The target is an alpha/beta fold hydrolase from Actinomycetes, possibly a single domain of it: DQHPMLAGMPAVGRFLDALGLPSVDIIGNSMGGMIGAQFAIAQPDRVRRLVTVGGIGRNILSPAPGEGIKLLQDFTEEPSRERLEAWLQSMVFDPATVTDQMREDRWEQATEPDTLASARLMYSRAAMEFGLAMQDKSEKRPLWADLHRIKAKTLITWGRDDRVSPVDMALLPMRTIPDVEVHVFPNCGHWVMIEQREAWERVVHEFLTRD

The starting binder is a nanobody, numbered sequentially along its chain: EVQLVESGGGLVQPGGSLRLSCAASGRTSSINYMAWFRQAPGQEREFVAGIRVSTGRTLYADSVRGRFTNSRDNSKNTLYLQMNSLRAEDTAVYYCAATVYVSLGGGFIYIVVFYWGQGTLVTVSS

Modelled complex:
Amino acid sequence: DQHPMLAGMPAVGRFLDALGLPSVDIIGNSMGGMIGAQFAIAQPDRVRRLVTVGGIGRNILSPAPGEGIKLLQDFTEEPSRERLEAWLQSMVFDPATVTDQMREDRWEQATEPDTLASARLMYSRAAMEFGLAMQDKSEKRPLWADLHRIKAKTLITWGRDDRVSPVDMALLPMRTIPDVEVHVFPNCGHWVMIEQREAWERVVHEFLTRD
Amino acid sequence: EVQLVESGGGLVQPGGSLRLSCAASGRTSSINYMAWFRQAPGQEREFVAGIRVSTGRTLYADSVRGRFTNSRDNSKNTLYLQMNSLRAEDTAVYYCAATVYVSLGGGFIYIVVFYWGQGTLVTVSS
């Protein structure tokens, strides 16, 4: 019943407590990158290394929302196979990456009633307009104001051609996280872990295991 | 929990061969990656070879490519490193490592947990 973004950070903490893990490495994909960063700010001694895959930062040069978000909004407001295809194609660099199996899996997953309701809560134009209005009136610091508090060594990974979260979003965290590296994959959209799986795994594995 | 025990280290002449083993026990079905690292005296620990458990795909450091072969016996949960054409600079303590990724939030967050063995010494000298 809680907004998905509000539930994510406490769930990480509860999971670590239940397992008795005082400090861990975290990989945050897309929105999970924001949740991982928030956790690393709130509990800096609990995160040894942070890896993000897109999703963290703010648009500096590109318009907001990005093309892929607009297409997701169109799909969630009125689901159709045509709108699903448009959205899926916005997620990737190479159109051939979207297979018939992905289309069917995503249709079933995205049109499941509880899933669709959650997506509308998060991504609808009304929900996003409300969230922006609440941020303007909030006395709480925005995430970008606290990135300097991240103690974890951080690796930001990004697809150069991401139409969901454009690559310029990485510039802010690159300048504000104290111990940060950025790796941008050419010919790669939003789904870095699919589109550049081997290269991404190599870069991340080296980052998590060096020293 | 995962426990790793290395074996197979020893003294070998330059140009020789040696095979290392790493036996994994505990919650081995959760292992995503296994790898060999080595540490020579006065040096930082360095990556040697890795294997993605689900696919068997391997990755090698440039310094060992073509000479070392990483492989895994799934039925015994054992990782092997076949080391051929050994050189003096391969002298090091070799460590086995296993990586477990725990998914949270439907794939948006992964917690990464590492396990390390105690190491096995390889000495290459004439």
């Amino acid at each position: 019943d809680q907004h998905p973004m509000l539930a994510g950070m406490p769930a990480v903490g509860r999971f670590l407590d239940a397992l008795g893990l005082p400090s861990v490495d975290i990989i945050g994909n897309s929105m999970g990158g924001m949740i991982g960063a928030q956790f690393a700010i709130a509990q800096p001694d609990r995160v040894r290394r942070l890896v993000t895959v897109g999703g963290i930062g703010r648009n500096i040069l590109s318009p907001a929302p990005g093309e892929g978000i607009k297409l997701l909004q169109d799909f969630t407001e009125e689901p159709s196979r045509e709108r699903l295809e448009a959205w899926l194609q916005s997620m990737v660099f190479d159109p051939a990456t979207v297979t018939d199996q992905m289309r069917e899996d995503r249709w079933e997953q995205a049109t499941e009633p509880d899933t669709l309701a959650s997506a509308r809560l998060m991504y609808s134009r009304a929900a996003m307009e409300f969230g922006l209005a609440m941020q303007d009136k909030s006395e709480k610091r925005p995430l970008w104001a606290d990135l300097h508090r991240i103690k974890a060594k951080t690796l930001i990974t990004w697809g150069r051609d991401d139409r969901v979260s454009p690559v310029d979003m990485a510039l802010l965290p690159m300048r504000t996280i104290p111990d940060v590296e950025v790796h941008v994959f050419p010919n790669c959209g939003h789904w870095v872990m699919i589109e550049q799986r081997e290269a991404w795994e190599r870069v991340v594995h080296e980052f998590l295991t060096r020293d | 929990e995962v426990q790793l025990v290395e074996s197979g280290g020893g003294l070998v002449q330059p140009g020789g061969s040696l095979r290392l083993s790493c036996a994994a026990s505990g919650r081995t079905s959760s292992i995503n990656y296994m790898a060999w690292f080595r540490q020579a005296p006065g040096q930082e620990r360095e990556f040697v070879a890795g294997i993605r458990v689900s696919t068997g795909r391997t990755l090698y450091a440039d310094s060992v490519r073509g000479r070392f072969t990483n492989s895994r016996d799934n039925s015994k949960n054992t990782l092997y490193l076949q080391m051929n054409s050994l050189r003096a600079e391969d002298t090091a303590v070799y460590y086995c490592a296993a990586t477990v990724y725990v998914s949270l939030g439907g794939g948006f967050i992964y917690i990464v947990v590492f396990y390390w063995g105690q190491g096995t010494l390889v000495t290459v000298s004439s």

All structures and all changes in binding described here are computed predictions, and none has been checked by measurement.

Q: In the binder's CDR3 loop, I111 rests against target residues F15, L16, V24 and I26. What does the mutation I111V do?

A: The mutant is a poorer predicted binder, so the starting design remains the baseline for comparison. It cannot be placed reliably on the target, which leaves its contacts unknown. Valine is one carbon shorter and probably underfills this hydrophobic pocket.

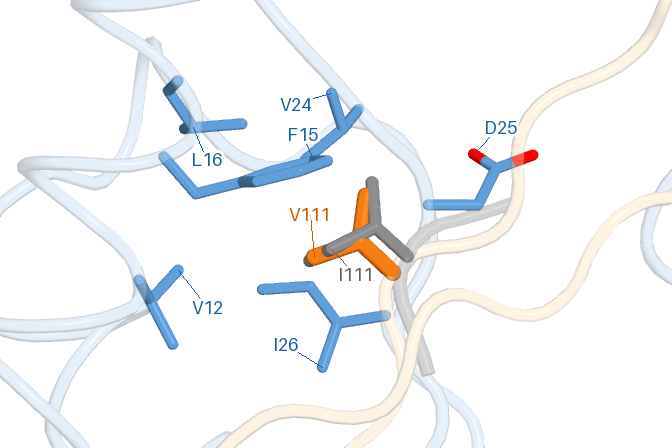
I111V, with the old side chain in gray, the new one in orange, and target residues including F15, L16, V24 and I26 in blue. Throughout, dashed lines are the polar contacts of just the one model drawn; the text follows the consensus of the predictions, so the two can differ.

Q: Binder V112 forms a backbone hydrogen bond with target D25 and touches D25, I27 and L208. How does V112Y fare?

A: It is a poorer predicted binder than the baseline, with no dependable modelled position. An aromatic ring may be too bulky where the binder's backbone runs alongside the target's strand.

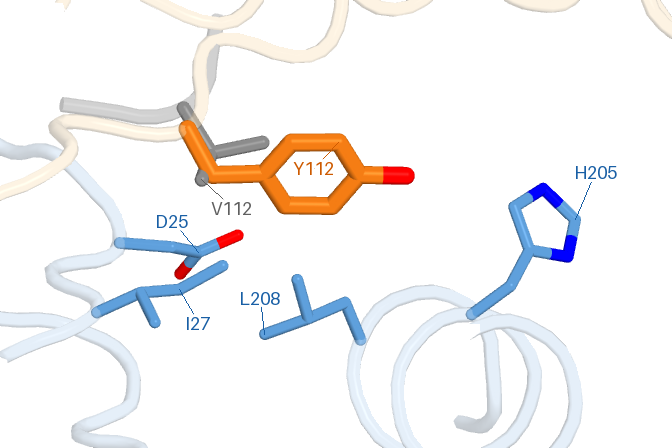
V112Y beside target D25, I27, H205 and L208.

Q: What if the same valine, lying against target D25, I27 and L208, undergoes V112T?

A: The result is a far poorer predicted binder, and its placement is uncertain. Threonine has nearly valine's shape but trades a methyl for a hydroxyl, which suggests that polarity is costly beside target I27 and L208.

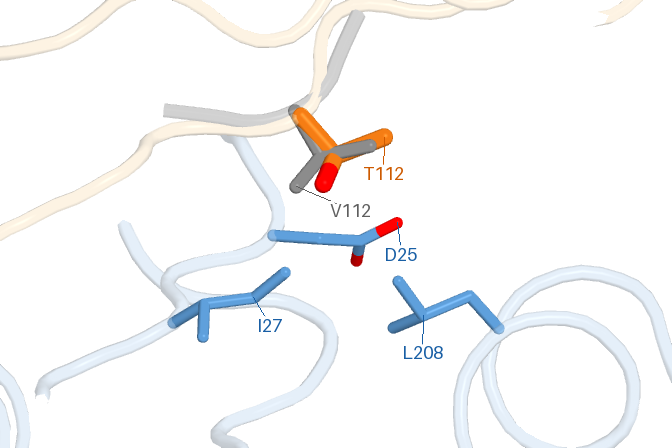
V112T beside target D25, I27 and L208.

Q: Binder Y110 leans on target I27, and their backbones are hydrogen bonded. What follows from Y110N?

A: This mutant is a poorer predicted binder, and no trustworthy complex emerges. Asparagine offers less surface to cover target I27 and is less inclined to form a strand, either of which could matter.

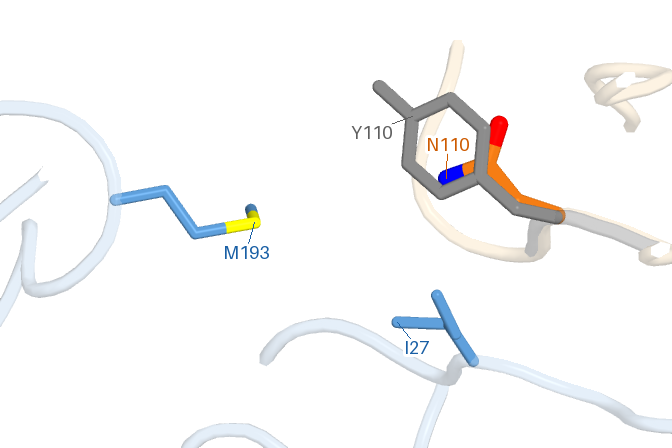
Y110N with target I27 and M193.

Q: Binder G107 only grazes target N29. How does G107S compare with the baseline?

A: Serine makes for a poorer predicted binder with no clear placement. So slight a contact does not explain the loss, though the loop may need a backbone bend that glycine adopts more easily.

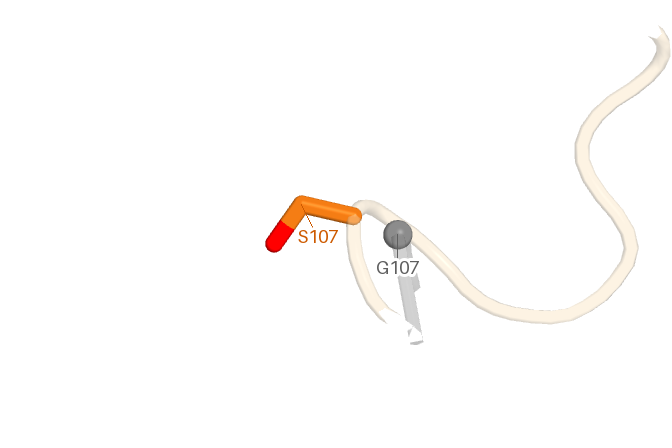
G107S, with no target residue near enough to be drawn.

Q: Binder F108 touches target S30 and M31 and shares a backbone hydrogen bond with target N29. What is the effect of F108D?

A: It is a poorer predicted binder, whose contacts cannot be modelled with confidence. Aspartate probably gives up the ring's packing against target M31 and brings a charge that is costly to shield from water.

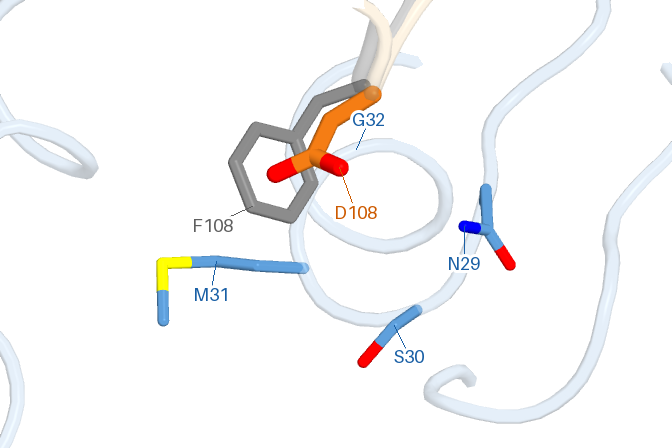
F108D with target N29, S30, M31 and G32.

Q: In CDR2, binder R52 forms a salt bridge with target E201 but also lies against the positively charged target R197. What happens when R52D reverses its charge?

A: The mutant is about as good a predicted binder as the baseline, which is retained. D52 sits near the like charge of target E201, and binder Y33 loses its hydrogen bond and packing with that glutamate. Relief from one repulsion may offset these costs, or this polar patch may contribute little.

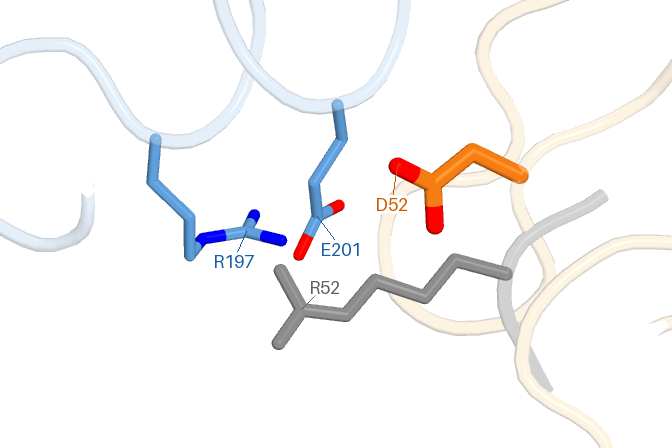
R52D with target R197 and E201.

Q: In CDR1, binder Y33 touches target E201 and hydrogen bonds to it. What does Y33M change?

A: It is neither a better nor a poorer predicted binder, and is not carried forward. M33 lies against target H205, while binder F108 picks up target P4. The tyrosine's hydrogen bond appears to be replaceable.

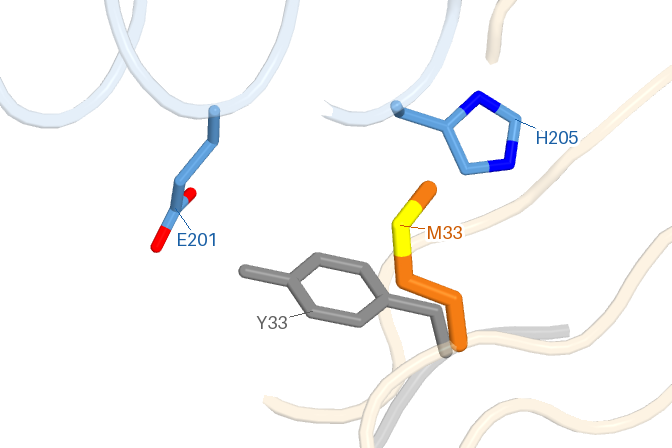
Y33M with target E201 and H205.

Q: Binder G107 skims target N29, and binder V112 meets target D25, I27 and L208. How does G107Q+V112L perform?

A: Together they give a far poorer predicted binder that has no reliable position on the target. Lost flexibility at 107 and extra bulk at 112 would both fit the earlier mutants, but their effects cannot be separated here.

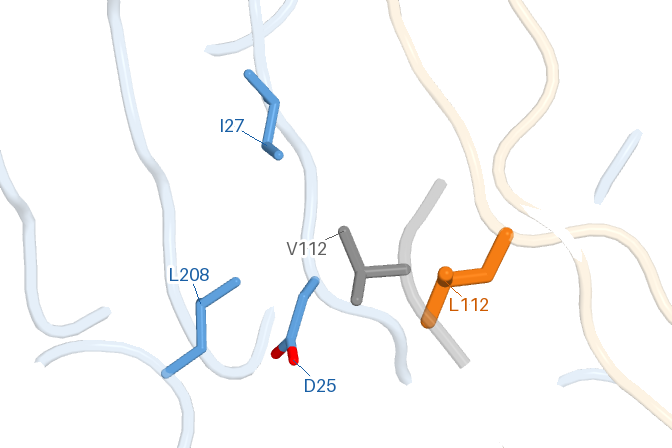
V112L with target D25, I27 and L208.

Q: Binder G105 has no consistent contact with the target. What comes of G105L?

A: This is a better predicted binder, and it becomes the baseline. L105 reaches target G8 and I35, and binder I109 gains contact with target V12. Leucine probably covers nonpolar helix surface that glycine left unused.

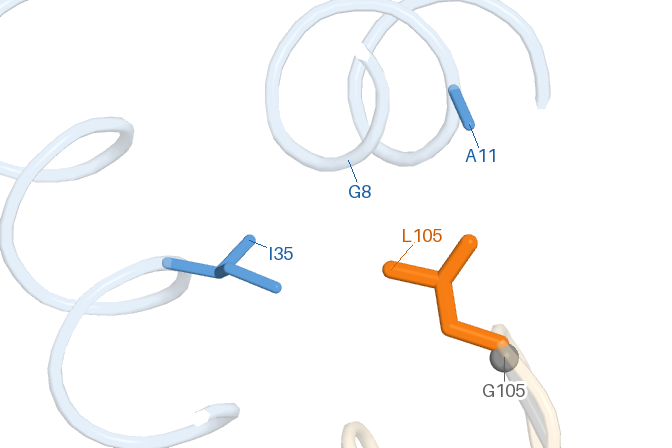
G105L with target G8, A11 and I35.

Q: Binder V102 sits against target F15. What happens when V102F is added to G105L?

A: The mutant is a better predicted binder and takes over as the baseline. F102 keeps target F15 and extends to L19, so the larger ring plausibly covers more of that helix's hydrophobic face. Elsewhere, binder F37 and F47 now meet target H205, and binder V113 meets target L21.

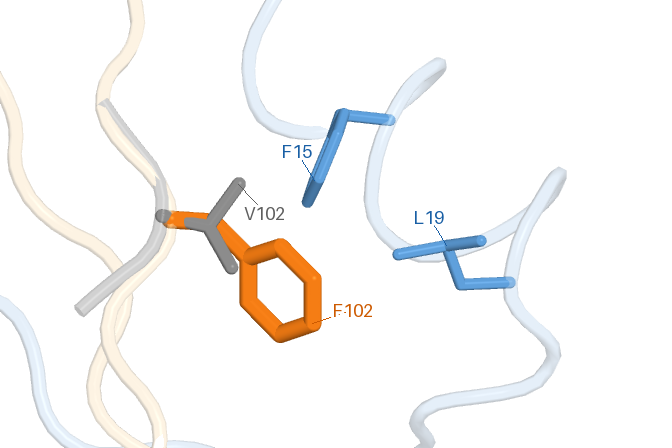
V102F with target F15 and L19.

Q: In this baseline, binder Y33 rests on target H205, and binder Y101 just brushes target I27. What does Y33E+Y101I do?

A: The pair yields a better predicted binder, and both mutations are kept. E33 makes only glancing contact with target H205, and I101 has no lasting target contact. Binder L59 also loses target R202, and binder L104 loses target V12. These contacts do not explain the gain, and neither mutation can be credited alone.

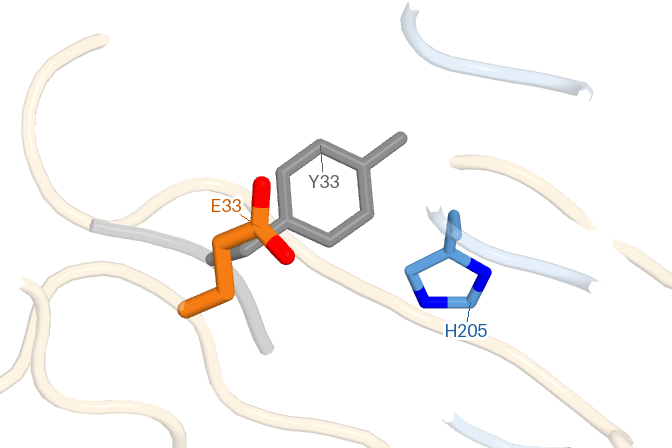
Y33E with target H205.

Q: Binder T99 makes no persistent contact with the target. How does T99I turn out?

A: It is a better predicted binder and joins the baseline. I99 has no regular target contact either, but binder E33 gains a hydrogen bond to target H205, binder E44 touches target D211, and binder V112 regains target L208. The effect is probably indirect, perhaps through steadying the base of CDR3.

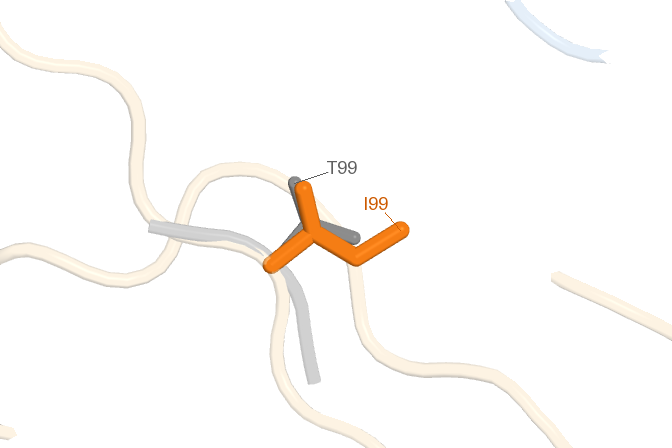
T99I, with no target residue close enough to be shown.

Q: Binder V112 lies against target D25, I27 and L208, with its backbone bonded to D25. What does V112Y do in the current baseline?

A: Here it is a far poorer predicted binder and is set aside. Y112 keeps the backbone bond and touches target I27 and L208, but no longer packs against D25. Binder I111 loses target I26, and binder F47 loses target H205. Binder E33 nears the like charge of target E201, while binder G107 gains a backbone hydrogen bond to target N29. The ring seems to fit only by disturbing the surrounding interface.

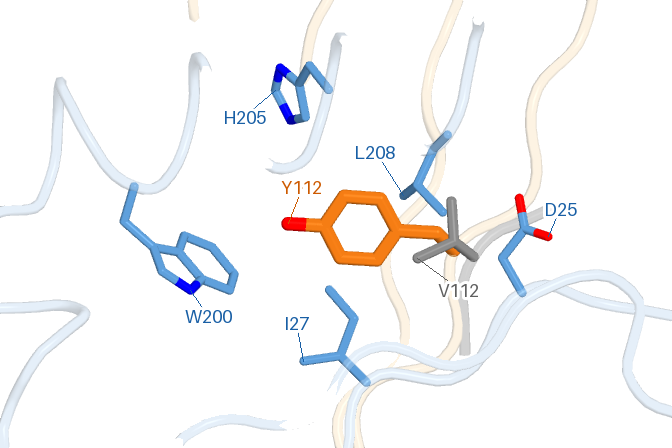
V112Y with target D25, I27, W200, H205 and L208.

Q: Binder I109 nestles among target V12, I26, G32 and I35, while binder V112 contacts target D25, I27 and L208. What results from I109Y+V112Y?

A: A far poorer predicted binder results, without a credible modelled complex. V112Y alone already causes a large loss, so this says little about I109Y, although a tyrosine there could be cramped.

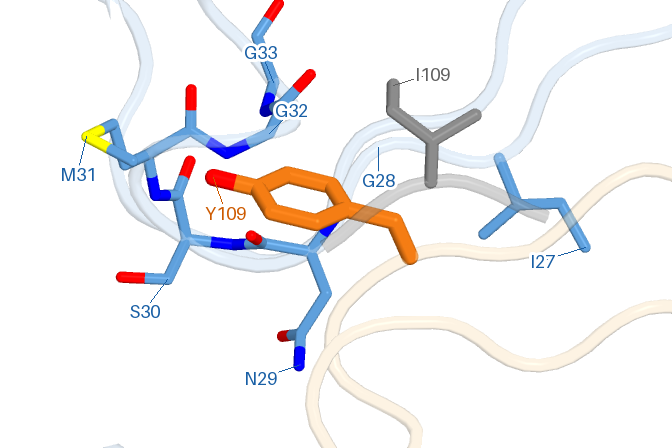
I109Y, overlaid on the earlier design's pose, with the target stretch from I27 to G33.

Q: Binder I111 sits among target F15, L16, V24 and I26, and its neighbor V112 touches target D25, I27 and L208. How does I111W+V112L fare?

A: It is a far poorer predicted binder, and its contacts are unresolved. Tryptophan may overfill the pocket that valine seemed to underfill, but V112L appears in another much poorer mutant and could account for the loss itself.

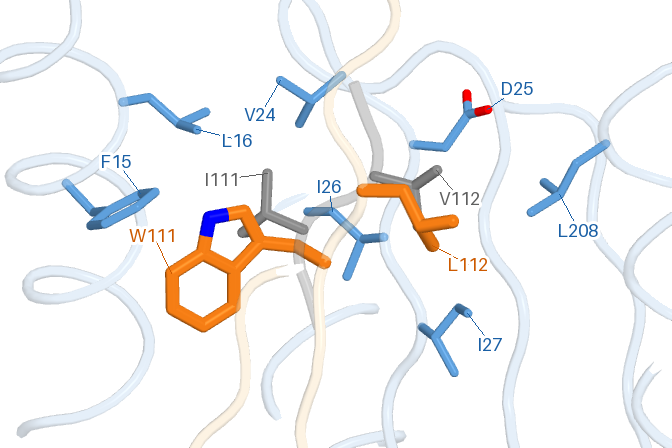
I111W+V112L, overlaid on the earlier design's pose, with target F15, L16, V24 to I27, and L208.

Q: Binder I109 contacts target V12, I26, G32 and I35. What does shortening it by I109V do?

A: The mutant is a comparable predicted binder, and the baseline keeps isoleucine. V109 holds target G32 and I35 but lets go of V12 and I26. Binder R57 loses its salt bridge to target E198, and binder F108 loses target G32. These contacts apparently matter little, and position 109 seems more tolerant of shortening than 111.

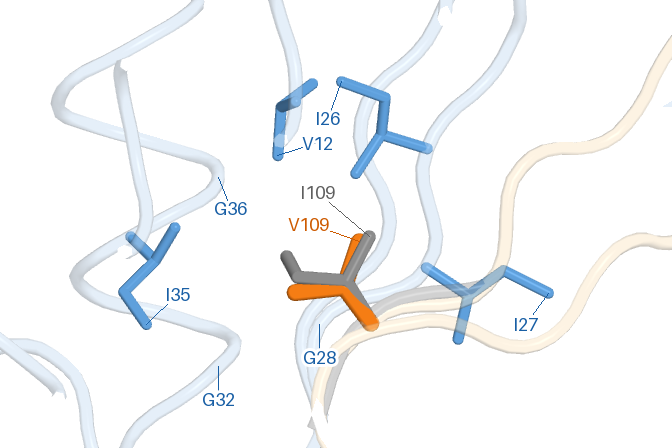
I109V with target residues including V12, I26, G32 and I35.

The best design overall carries Y33E+T99I+Y101I+V102F+G105L. It is a far better predicted binder than the starting design, and its interface is modelled with confidence.

Its sequence is: EVQLVESGGGLVQPGGSLRLSCAASGRTSSINEMAWFRQAPGQEREFVAGIRVSTGRTLYADSVRGRFTNSRDNSKNTLYLQMNSLRAEDTAVYYCAAIVIFSLLGGFIYIVVFYWGQGTLVTVSS

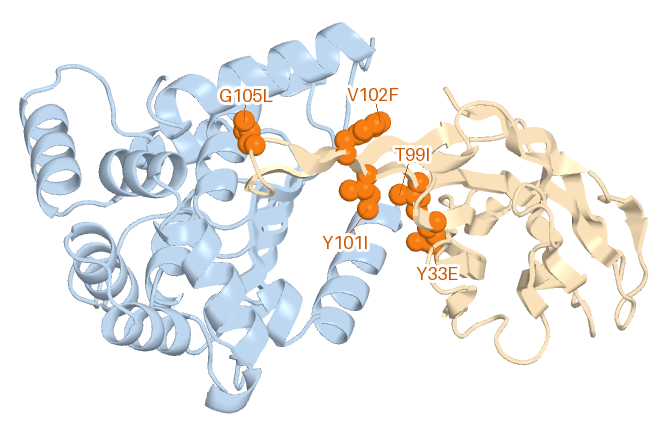
The whole final complex, with the target in pale blue, the binder in pale orange, and side chains that differ from the start as orange spheres.

Against this target, the predictions favor a hydrophobic CDR3 that lies like an extra strand beside the target's own, with the backbones of binder F108, Y110 and V112 bonded to target N29, I27 and D25. They favor keeping aromatic rings at binder 108 and 110, isoleucine or valine at 109, isoleucine at 111, valine at 112 and glycine at 107.

Next to this strand, they favor larger hydrophobic side chains that reach the target's helices: phenylalanine at binder 102 for target F15 and L19, and leucine at binder 105 for target G8 and I35. Isoleucine at binder 99 appears to help indirectly, and E33 and I101 are supported only as a pair. Binder positions 33 and 52, facing target R197, E201 and H205, look more forgiving. The changes to avoid are short polar residues at binder 108 or 110, a shorter side chain at 111, replacement of G107, and above all added bulk or polarity at 112.